Side-chain changes in a minibinder against a RelE/ParE family toxin

The target was a type II toxin-antitoxin system RelE/ParE family toxin, or possibly one domain of it: MDGGRYSIEIEPEVRLWLENIPAHHYKQVERIADLLAEQPTTLDEPHSRHLGGKLRELRFRLGDAHQRITYWLAPGRRVVLLTVFRKTRMREQAEVDRAHAAQRWCEAEHEAAAGHDLYSRDLKENR

The starting binder was 88 residues long: NSEEAKKEIRRLRLIVRRYLQIVYAMGAVAGIAVTVDPKTGKIKLEIPPEVAAELSSDEYELIKKIKREGEQFFSDKKAREALAKLLQ

In silico complex, binder last:
Amino acid sequence: MDGGRYSIEIEPEVRLWLENIPAHHYKQVERIADLLAEQPTTLDEPHSRHLGGKLRELRFRLGDAHQRITYWLAPGRRVVLLTVFRKTRMREQAEVDRAHAAQRWCEAEHEAAAGHDLYSRDLKENR
Amino acid sequence: NSEEAKKEIRRLRLIVRRYLQIVYAMGAVAGIAVTVDPKTGKIKLEIPPEVAAELSSDEYELIKKIKREGEQFFSDKKAREALAKLLQ
């Protein structure tokens, strides 16, 4: 009966970012993504913000950086992570516009799968 | 023919989309905003002062390389047209 947890799908932009940040930052993002997966429809300010239409953004800090990951709640209980950027005063609208385009393209293409495998981490290569 | 042209355009759009995803991901890793102008093919890099203070010379050179290679890639008018369609 409890359909609370959604699966997490990650667009190539966010996957590449996750693969290239330090391990301790990755662990922070993983915890935040797990929170989103467990509370996908109820997560709200200050951790999440609606950006209009189906688009939302996850808000968090990595060190001094104010990070954003945009996402949408897709059919089939899926959270799809679309874009990632560092928040600054001067450029947020361009990033919001870009994320809207990413959401529309994702929805239109909608192959949830294969190049979009569910993310699982492997820290064996951390040396 | 028209059908072959449609296939080529679809293929180019996928290539451009993948390239953009790579460029944006690497910019986000560095904390840098990357914007590509579909009309000119120019790539704007906005580097916050706090990020600029932390960049190593190797990171600066990588960023310059990404900008140069991207502008070469988008010197192709068909690539810019595909970009414009993806961003609208």
């Amino acid at each position: 009966m409890d359909g609370g947890r959604y699966s997490i799908e990650i667009e190539p932009e966010v996957r590449l970012w996750l693969e290239n940040i330090p391990a301790h930052h990755y662990k922070q993002v993983e915890r935040i993504a797990d929170l989103l997966a467990e509370q996908p429809t109820t997560l709200d300010e200050p951790h999440s913000r609606h950006l209009g239409g189906k688009l939302r953004e996850l808000r968090f800090r990595l060190g001094d950086a104010h990070q954003r990951i945009t996402y949408w709640l897709a059919p089939g209980r899926r959270v799809v992570l679309l874009t990632v950027f560092r928040k600054t005063r001067m450029r947020e609208q361009a990033e919001v516009d870009r994320a809207h385009a990413a959401q529309r393209w994702c929805e239109a293409e909608h192959e949830a799968a294969a190049g979009h495998d569910l993310y699982s981490r492997d820290l064996k290569e951390n040396r | 023919n028209s059908e072959e042209a449609k296939k080529e355009i679809r293929r180019l759009r996928l290539i451009v989309r993948r390239y953009l995803q790579i460029v944006y991901a690497m910019g986000a890793v560095a904390g840098i905003a990357v914007t590509v102008d579909p009309k000119t093919g120019k790539i704007k890099l906005e580097i916050p002062p706090e990020v600029a203070a932390e960049l190593s010379s190797d990171e600066y050179e990588l960023i310059k390389k990404i900008k140069r290679e991207g502008e070469q890639f988008f010197s192709d008018k068909k690539a810019r047209e595909a970009l414009a369609k993806l961003l609208q």

The site centered on the target helix bearing Pro12, Glu13, Leu16, Trp17 and Asn20, against which the binder laid its first helix. The binder's third helix reached target Arg104 and Trp105, and one of its loops met target Arg86 and Thr88. Every structure and outcome here was computed, and none was measured.

Mutant 1. Binder Thr35 went to Glu and Leu86 to Val, and the pair came out ahead in the prediction. On the first strand, Glu35 grazed target Met90 and Ala94, where Thr had made no lasting contact. On the third helix, Val86 still lay against target Trp105 and added a hydrogen bond to it from its backbone. Perhaps the shorter side chain let the backbone approach, though either change could have been responsible. Both were kept in the running best.

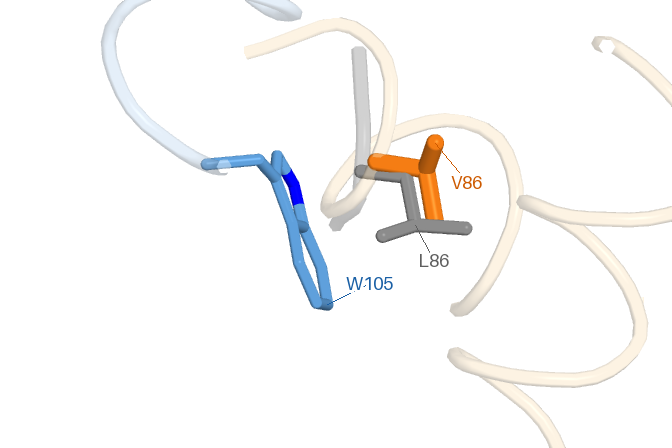
Leu86 to Val beside target Trp105, with the old side chain in gray, the new one in orange and target residues in blue. The close-ups each come from a single predicted structure, whose polar contacts are dashed; some don't hold up in repeat predictions, and the text doesn't count them.

Mutant 2. With binder Arg17 to Lys and Val86 back to Leu, predicted affinity was lower. In the first helix, Arg17 had rested on target Trp105 and formed salt bridges with Glu11 and Glu109. Lys, with its more compact charged group, kept all but Glu11, and binder Arg18 also came off target Pro12. Leu86 made the same contacts as Val, including the hydrogen bond, so that bond did not require the shorter side chain. Neither change was kept.

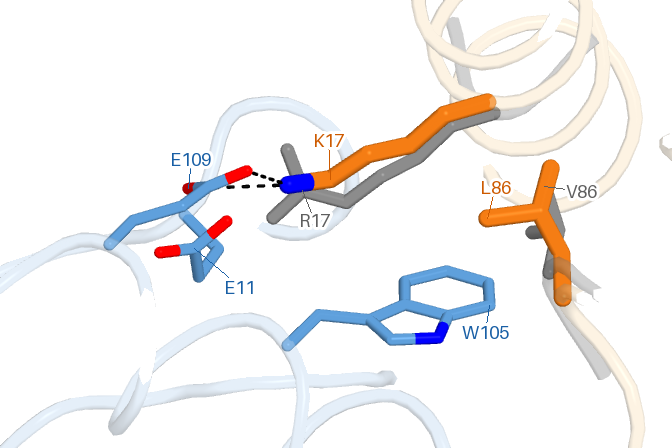
Arg17 to Lys and Val86 to Leu, with target Glu11, Trp105 and Glu109.

Mutant 3. Changing binder Ile47 to Val and Lys85 to Glu gave a design that ranked better. Loop position 47 stayed clear of the target, and position 85 only brushed target Trp105 with either charge. Elsewhere, binder Met26 settled onto target Leu16, while binder Arg17, Arg18 and Ala28 lost target Glu11, Pro12 and Trp17, respectively. These contacts offered no clear explanation. Both changes were carried forward.

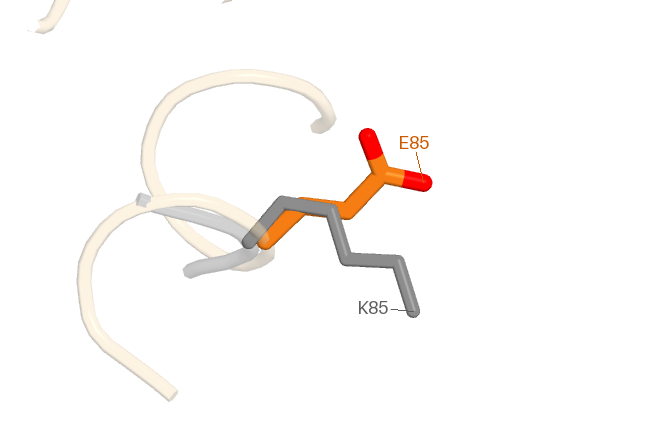
Lys85 to Glu, with no target residue near enough to be drawn.

Mutant 4. Binder Arg17 to Ser with Ala25 to Leu ranked far worse, and no reliable complex was predicted. Ser lacked the length and charge with which Arg had engaged target Trp105 and Glu109. Further along the first helix, Ala25 had sat against target Glu13 and Leu16, where Leu may not have fitted. Both changes were dropped.

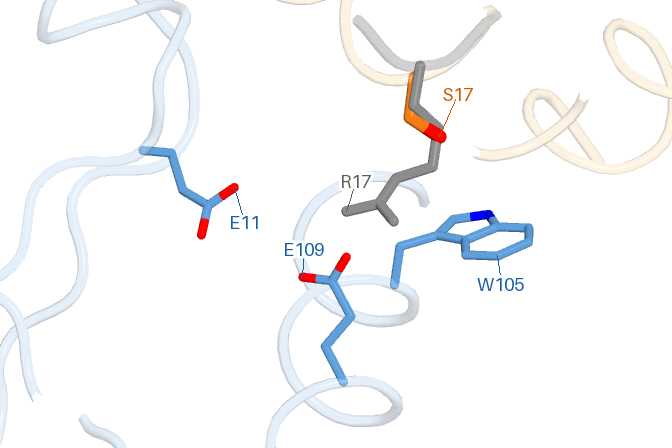
Arg17 to Ser, laid onto the earlier design's pose, with target Glu11, Trp105 and Glu109.

Mutant 5. Binder Arg18 went to Phe and Lys39 to Glu, and the result was expected to be a much weaker binder. Neither position, one in the first helix and one in a loop, held a stable target contact before or after. Yet the binder shifted, and its Met26 left target Leu16. Removing positive charge might have acted indirectly, but the cause was unclear. The running best stood.

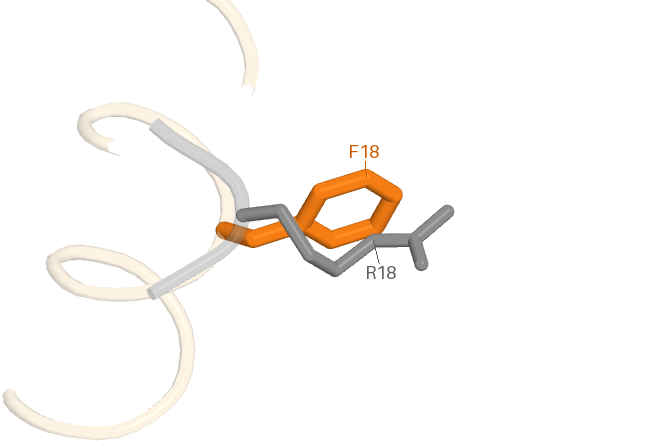
Arg18 to Phe, with the old binder laid onto the new pose and no target residue close enough to show.

Mutant 6. The combination of binder Val29 to Tyr and Glu50 to Asp came out far behind in the prediction. Val29, in the first helix, had nestled against target Trp17 and Asn20. Tyr met Asn20 and Ile21 instead, suggesting that its ring did not fit beside Trp17, and binder Met26 lost target Leu16. Salt bridges appeared from binder Asp50 to target Arg86 and from binder Arg17 to target Glu11, and binder Val86 leaned on target Trp105, but these did not compensate. The pair was discarded.

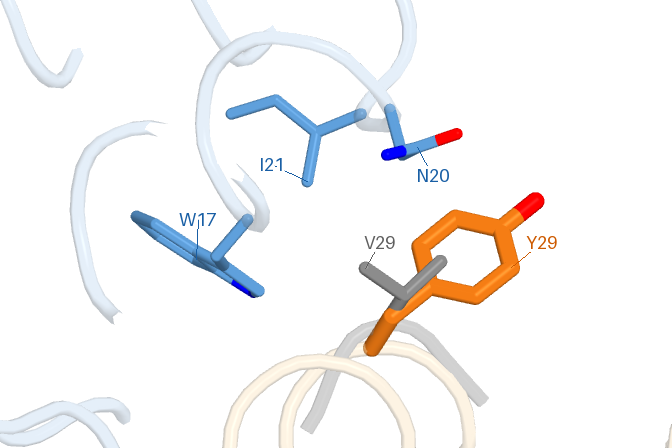
Val29 to Tyr, with target Trp17, Asn20 and Ile21.

Mutant 7. Predicted affinity was much lower with binder Gly31 to Tyr and Val86 to Ala. The binder moved, and loop position 31, once just within reach of target Arg86, now skimmed target Glu95. Ala86 let go of target Trp105, and binder Gln88 lost its backbone hydrogen bond to target Arg104. The loop may have needed glycine's flexibility, or Ala may have been too small to hold the third helix as Val and Leu had. Neither was retained.

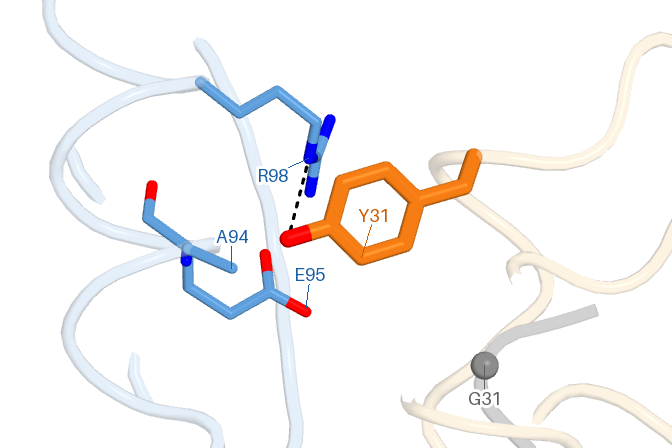
Gly31 to Tyr, with the old binder laid onto the new pose, near target Ala94, Glu95 and Arg98.

Mutant 8. Binder Arg17 to Glu, together with Glu46 to Pro, was far inferior by the score. Glu17 still touched target Trp105 but lost the salt bridge to Glu109, whose negative charge probably repelled it. Pro46 made a new contact with target Met90, although proline removes a backbone hydrogen-bond donor and could have disturbed the second strand. Binder Ala28 regained target Trp17, while binder Met26 lost target Leu16. Both changes were set aside.

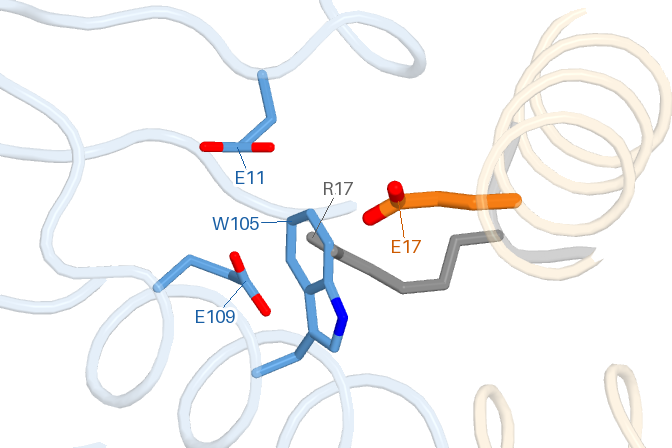
Arg17 to Glu, with target Glu11, Trp105 and Glu109.

Mutant 9. With binder Pro49 to Arg and Val51 to Ala, the prediction was about level with the running best. Position 49 stayed off the target, and Ala51 glanced off target Arg86 just as Val had. These loop side chains apparently contributed little, and the changes were not adopted.

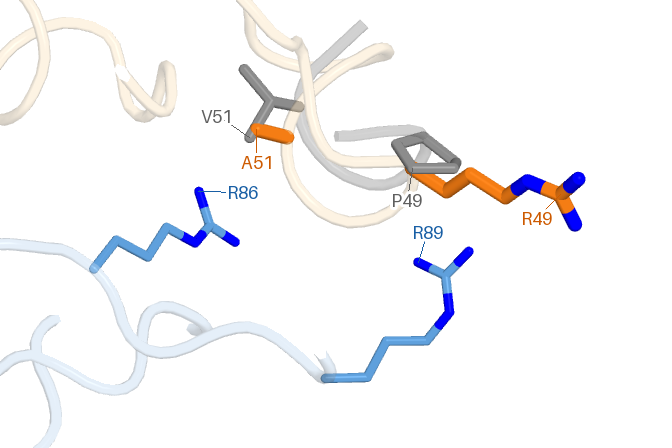
Val51 to Ala and Pro49 to Arg, with target Arg86 and Arg89.

Mutant 10. Binder Arg17 to Lys, this time with Ala25 to Gly, ranked worse. Lys preserved the contacts with target Trp105 and Glu109. Gly25, however, had only faint contact with target Glu13, Leu16 and Trp17, so the missing methyl group may have left a gap or loosened the helix. Binder Gln21 gained a hydrogen bond to target Glu11, and binder Ala28 touched target Trp17, but the running best remained.

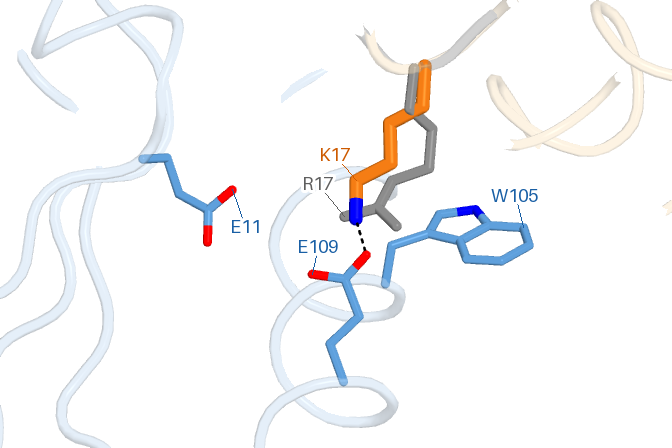
Arg17 to Lys, with target Glu11, Trp105 and Glu109.

Mutant 11. Changing binder Tyr24 to Asp and Ala28 to Val put the design far behind in the prediction, with no dependable placement on the target. In the first helix, Tyr24 had lain against target Arg98, and Ala28 against target Val84. Asp removed a broad aromatic surface and brought negative charge near target Glu13, while branched Val may have crowded the target's strand. Both were rejected.

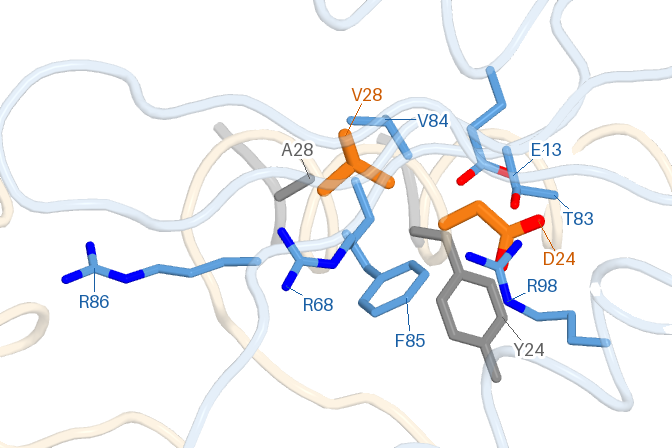
Ala28 to Val and Tyr24 to Asp, laid onto the earlier design's pose, with target residues including Glu13, Val84 and Arg98.

Mutant 12. Binder Ala25 to Ile with Ala28 to Val was expected to bind far more weakly. The complex could not be modelled with confidence. The two alanines, roughly a helical turn apart, had faced target Glu13, Leu16 and Val84. Branched side chains there plausibly kept the helix from seating, and the alanines stayed.

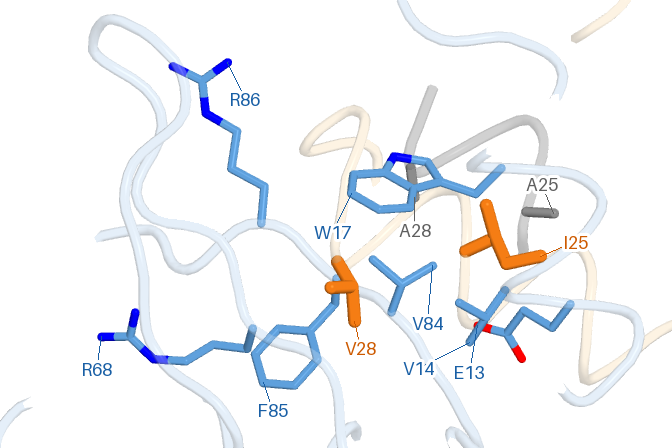
Ala25 to Ile and Ala28 to Val, laid onto the earlier design's pose, with target residues including Glu13, Trp17 and Val84.

Mutant 13. Binder Tyr24 to Asp, now paired with Glu85 to Trp, ranked much worse and gave no trustworthy complex. Glu85 had been at the fringe of target Trp105, whereas Tyr24 had been in firm contact with target Arg98. Since mutant 11 shared Asp24, loss of the ring was the likelier cause, though it was never tested alone. Neither change went forward.

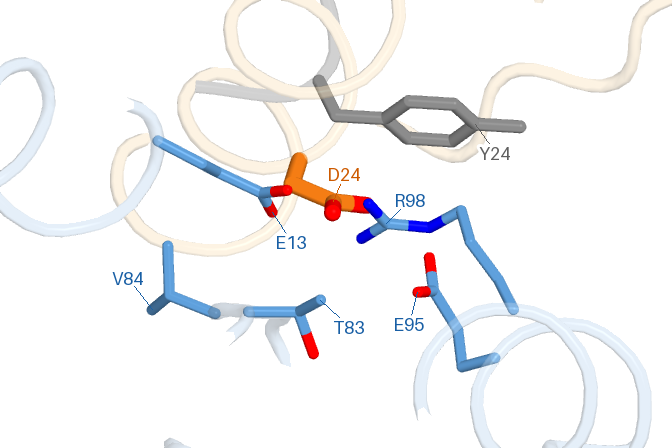
Tyr24 to Asp, laid onto the earlier design's pose, with target residues including Glu13, Glu95 and Arg98.

Mutant 14. When binder Ala28 and Ala33 both went to Leu, predicted affinity was far lower. Leu28 spread beyond target Val84 to Trp17, Phe85 and Arg86, and binder Gln21 formed a hydrogen bond to target Glu11. Position 33, on the first strand, remained away from the target. As suspected for Val28, the added bulk may have meant crowding more than a better fit. The running best was unchanged.

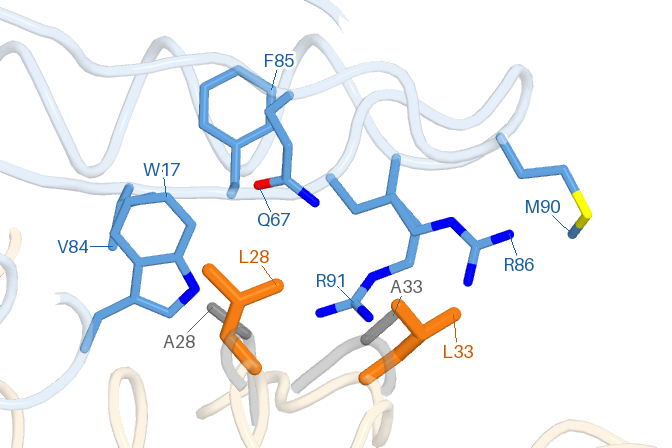
Ala28 to Leu and Ala33 to Leu, with target residues including Trp17, Val84, Phe85 and Arg86.

Mutant 15. Binder Val29 to Asn with Leu87 to Val was inferior by the score. Asn29 stayed on target Trp17 and hydrogen-bonded to its backbone but lost Asn20. Position 87, in the third helix, still only grazed target Ala101. Binder Arg17 and Gln21 gained polar contacts with target Glu11, while binder Met26 left target Leu16. Burying a polar amide may have cost more than its bond returned. Both changes were dropped.

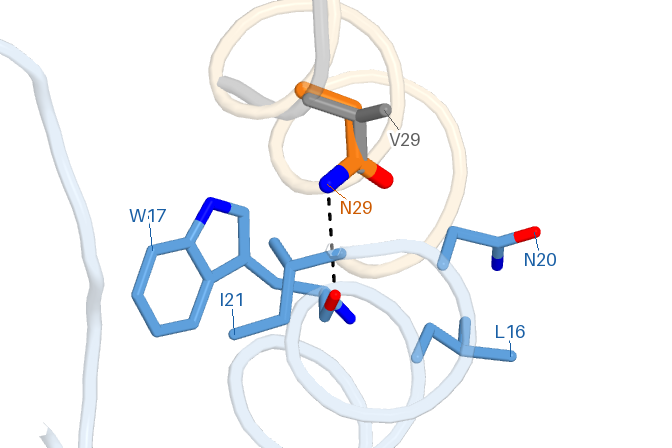
Val29 to Asn, with target Leu16, Trp17, Asn20 and Ile21.

Mutant 16. Binder Ile22 went to Trp and Val51 to Ile, and the design came out behind in the prediction. In the first helix, Trp22 took over the contact with target Leu16, but binder Met26 lost that residue, possibly displaced by the large ring. Ile51 sat more firmly on target Arg86, and binder Ala25 and Ala28 met target Trp17. Those gains were not enough, and neither change was kept.

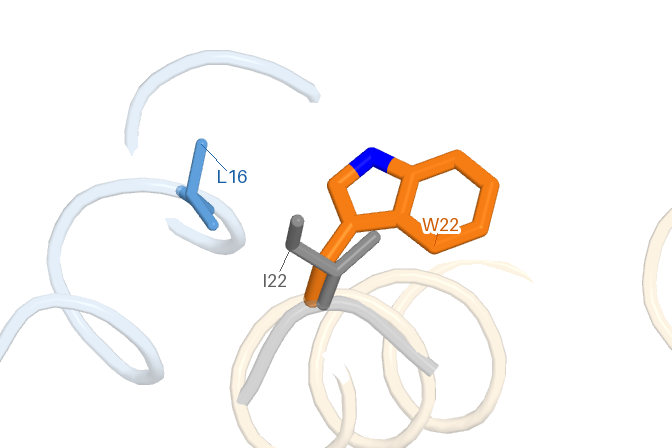
Ile22 to Trp, with target Leu16.

Mutant 17. With binder Leu14 to Lys and Val51 to Tyr, predicted affinity was higher. Position 14, in the first helix, had no stable target contact either way. Where Val51 had scarcely reached target Arg86, Tyr lay against Ala65 and Arg86 and hydrogen-bonded to the backbones of His66 and Lys87. The backbones of binder Ala28 and Val29 also bonded to target Arg86, and binder Ala25 gained target Trp17. Tyr51 was the probable cause, offering a ring and a hydroxyl that Ala, Val and Ile lacked, though it was not isolated from Lys14. Both were kept.

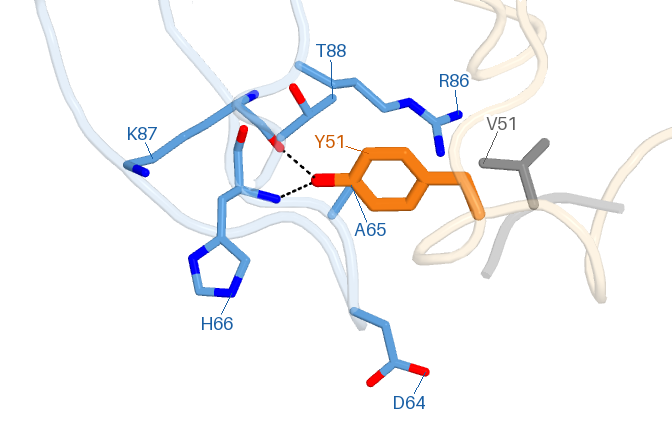
Val51 to Tyr, with target residues including Ala65, His66, Arg86 and Lys87.

Mutant 17 was the best overall and ranked far better than the start, with a confidently predicted interface. It carried Leu14 to Lys, Thr35 to Glu, Ile47 to Val, Val51 to Tyr, Lys85 to Glu and Leu86 to Val.

Its sequence was: NSEEAKKEIRRLRKIVRRYLQIVYAMGAVAGIAVEVDPKTGKIKLEVPPEYAAELSSDEYELIKKIKREGEQFFSDKKAREALAEVLQ

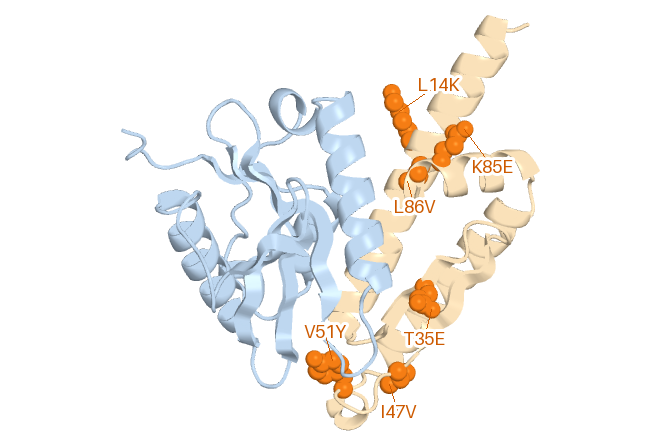
The final complex, with the target in pale blue, the binder in pale orange and the side chains that differ from the start as orange spheres.

Because changes came in pairs, the preferences at single positions remained inferences. The predictions favored a closely seated first helix, with small alanines at binder positions 25 and 28 facing target Glu13, Leu16, Trp17 and Val84. Around them they favored medium-sized hydrophobic side chains, binder Ile22, Met26 and Val29, over target Leu16, Trp17 and Asn20, along with the aromatic binder Tyr24 against target Arg98.

On one flank, they favored a long, positive side chain at binder position 17, preferably Arg, spanning target Trp105 and Glu109, with binder Val86 nearby and binder Gln88 bonded to target Arg104. On the other, they favored binder Tyr51, whose ring and hydroxyl suited target Arg86 and the surrounding backbone, supported by binder Glu50 against target Arg89 and a salt bridge from binder Glu54 to target Arg86.

The predictions went against designs with extra bulk at binder positions 22, 25, 28, 29 or 31, with Gly25 or Asn29, or with a short or acidic side chain at 17 or 24. Added contacts were not enough by themselves, and the fit of the first helix appeared to matter more.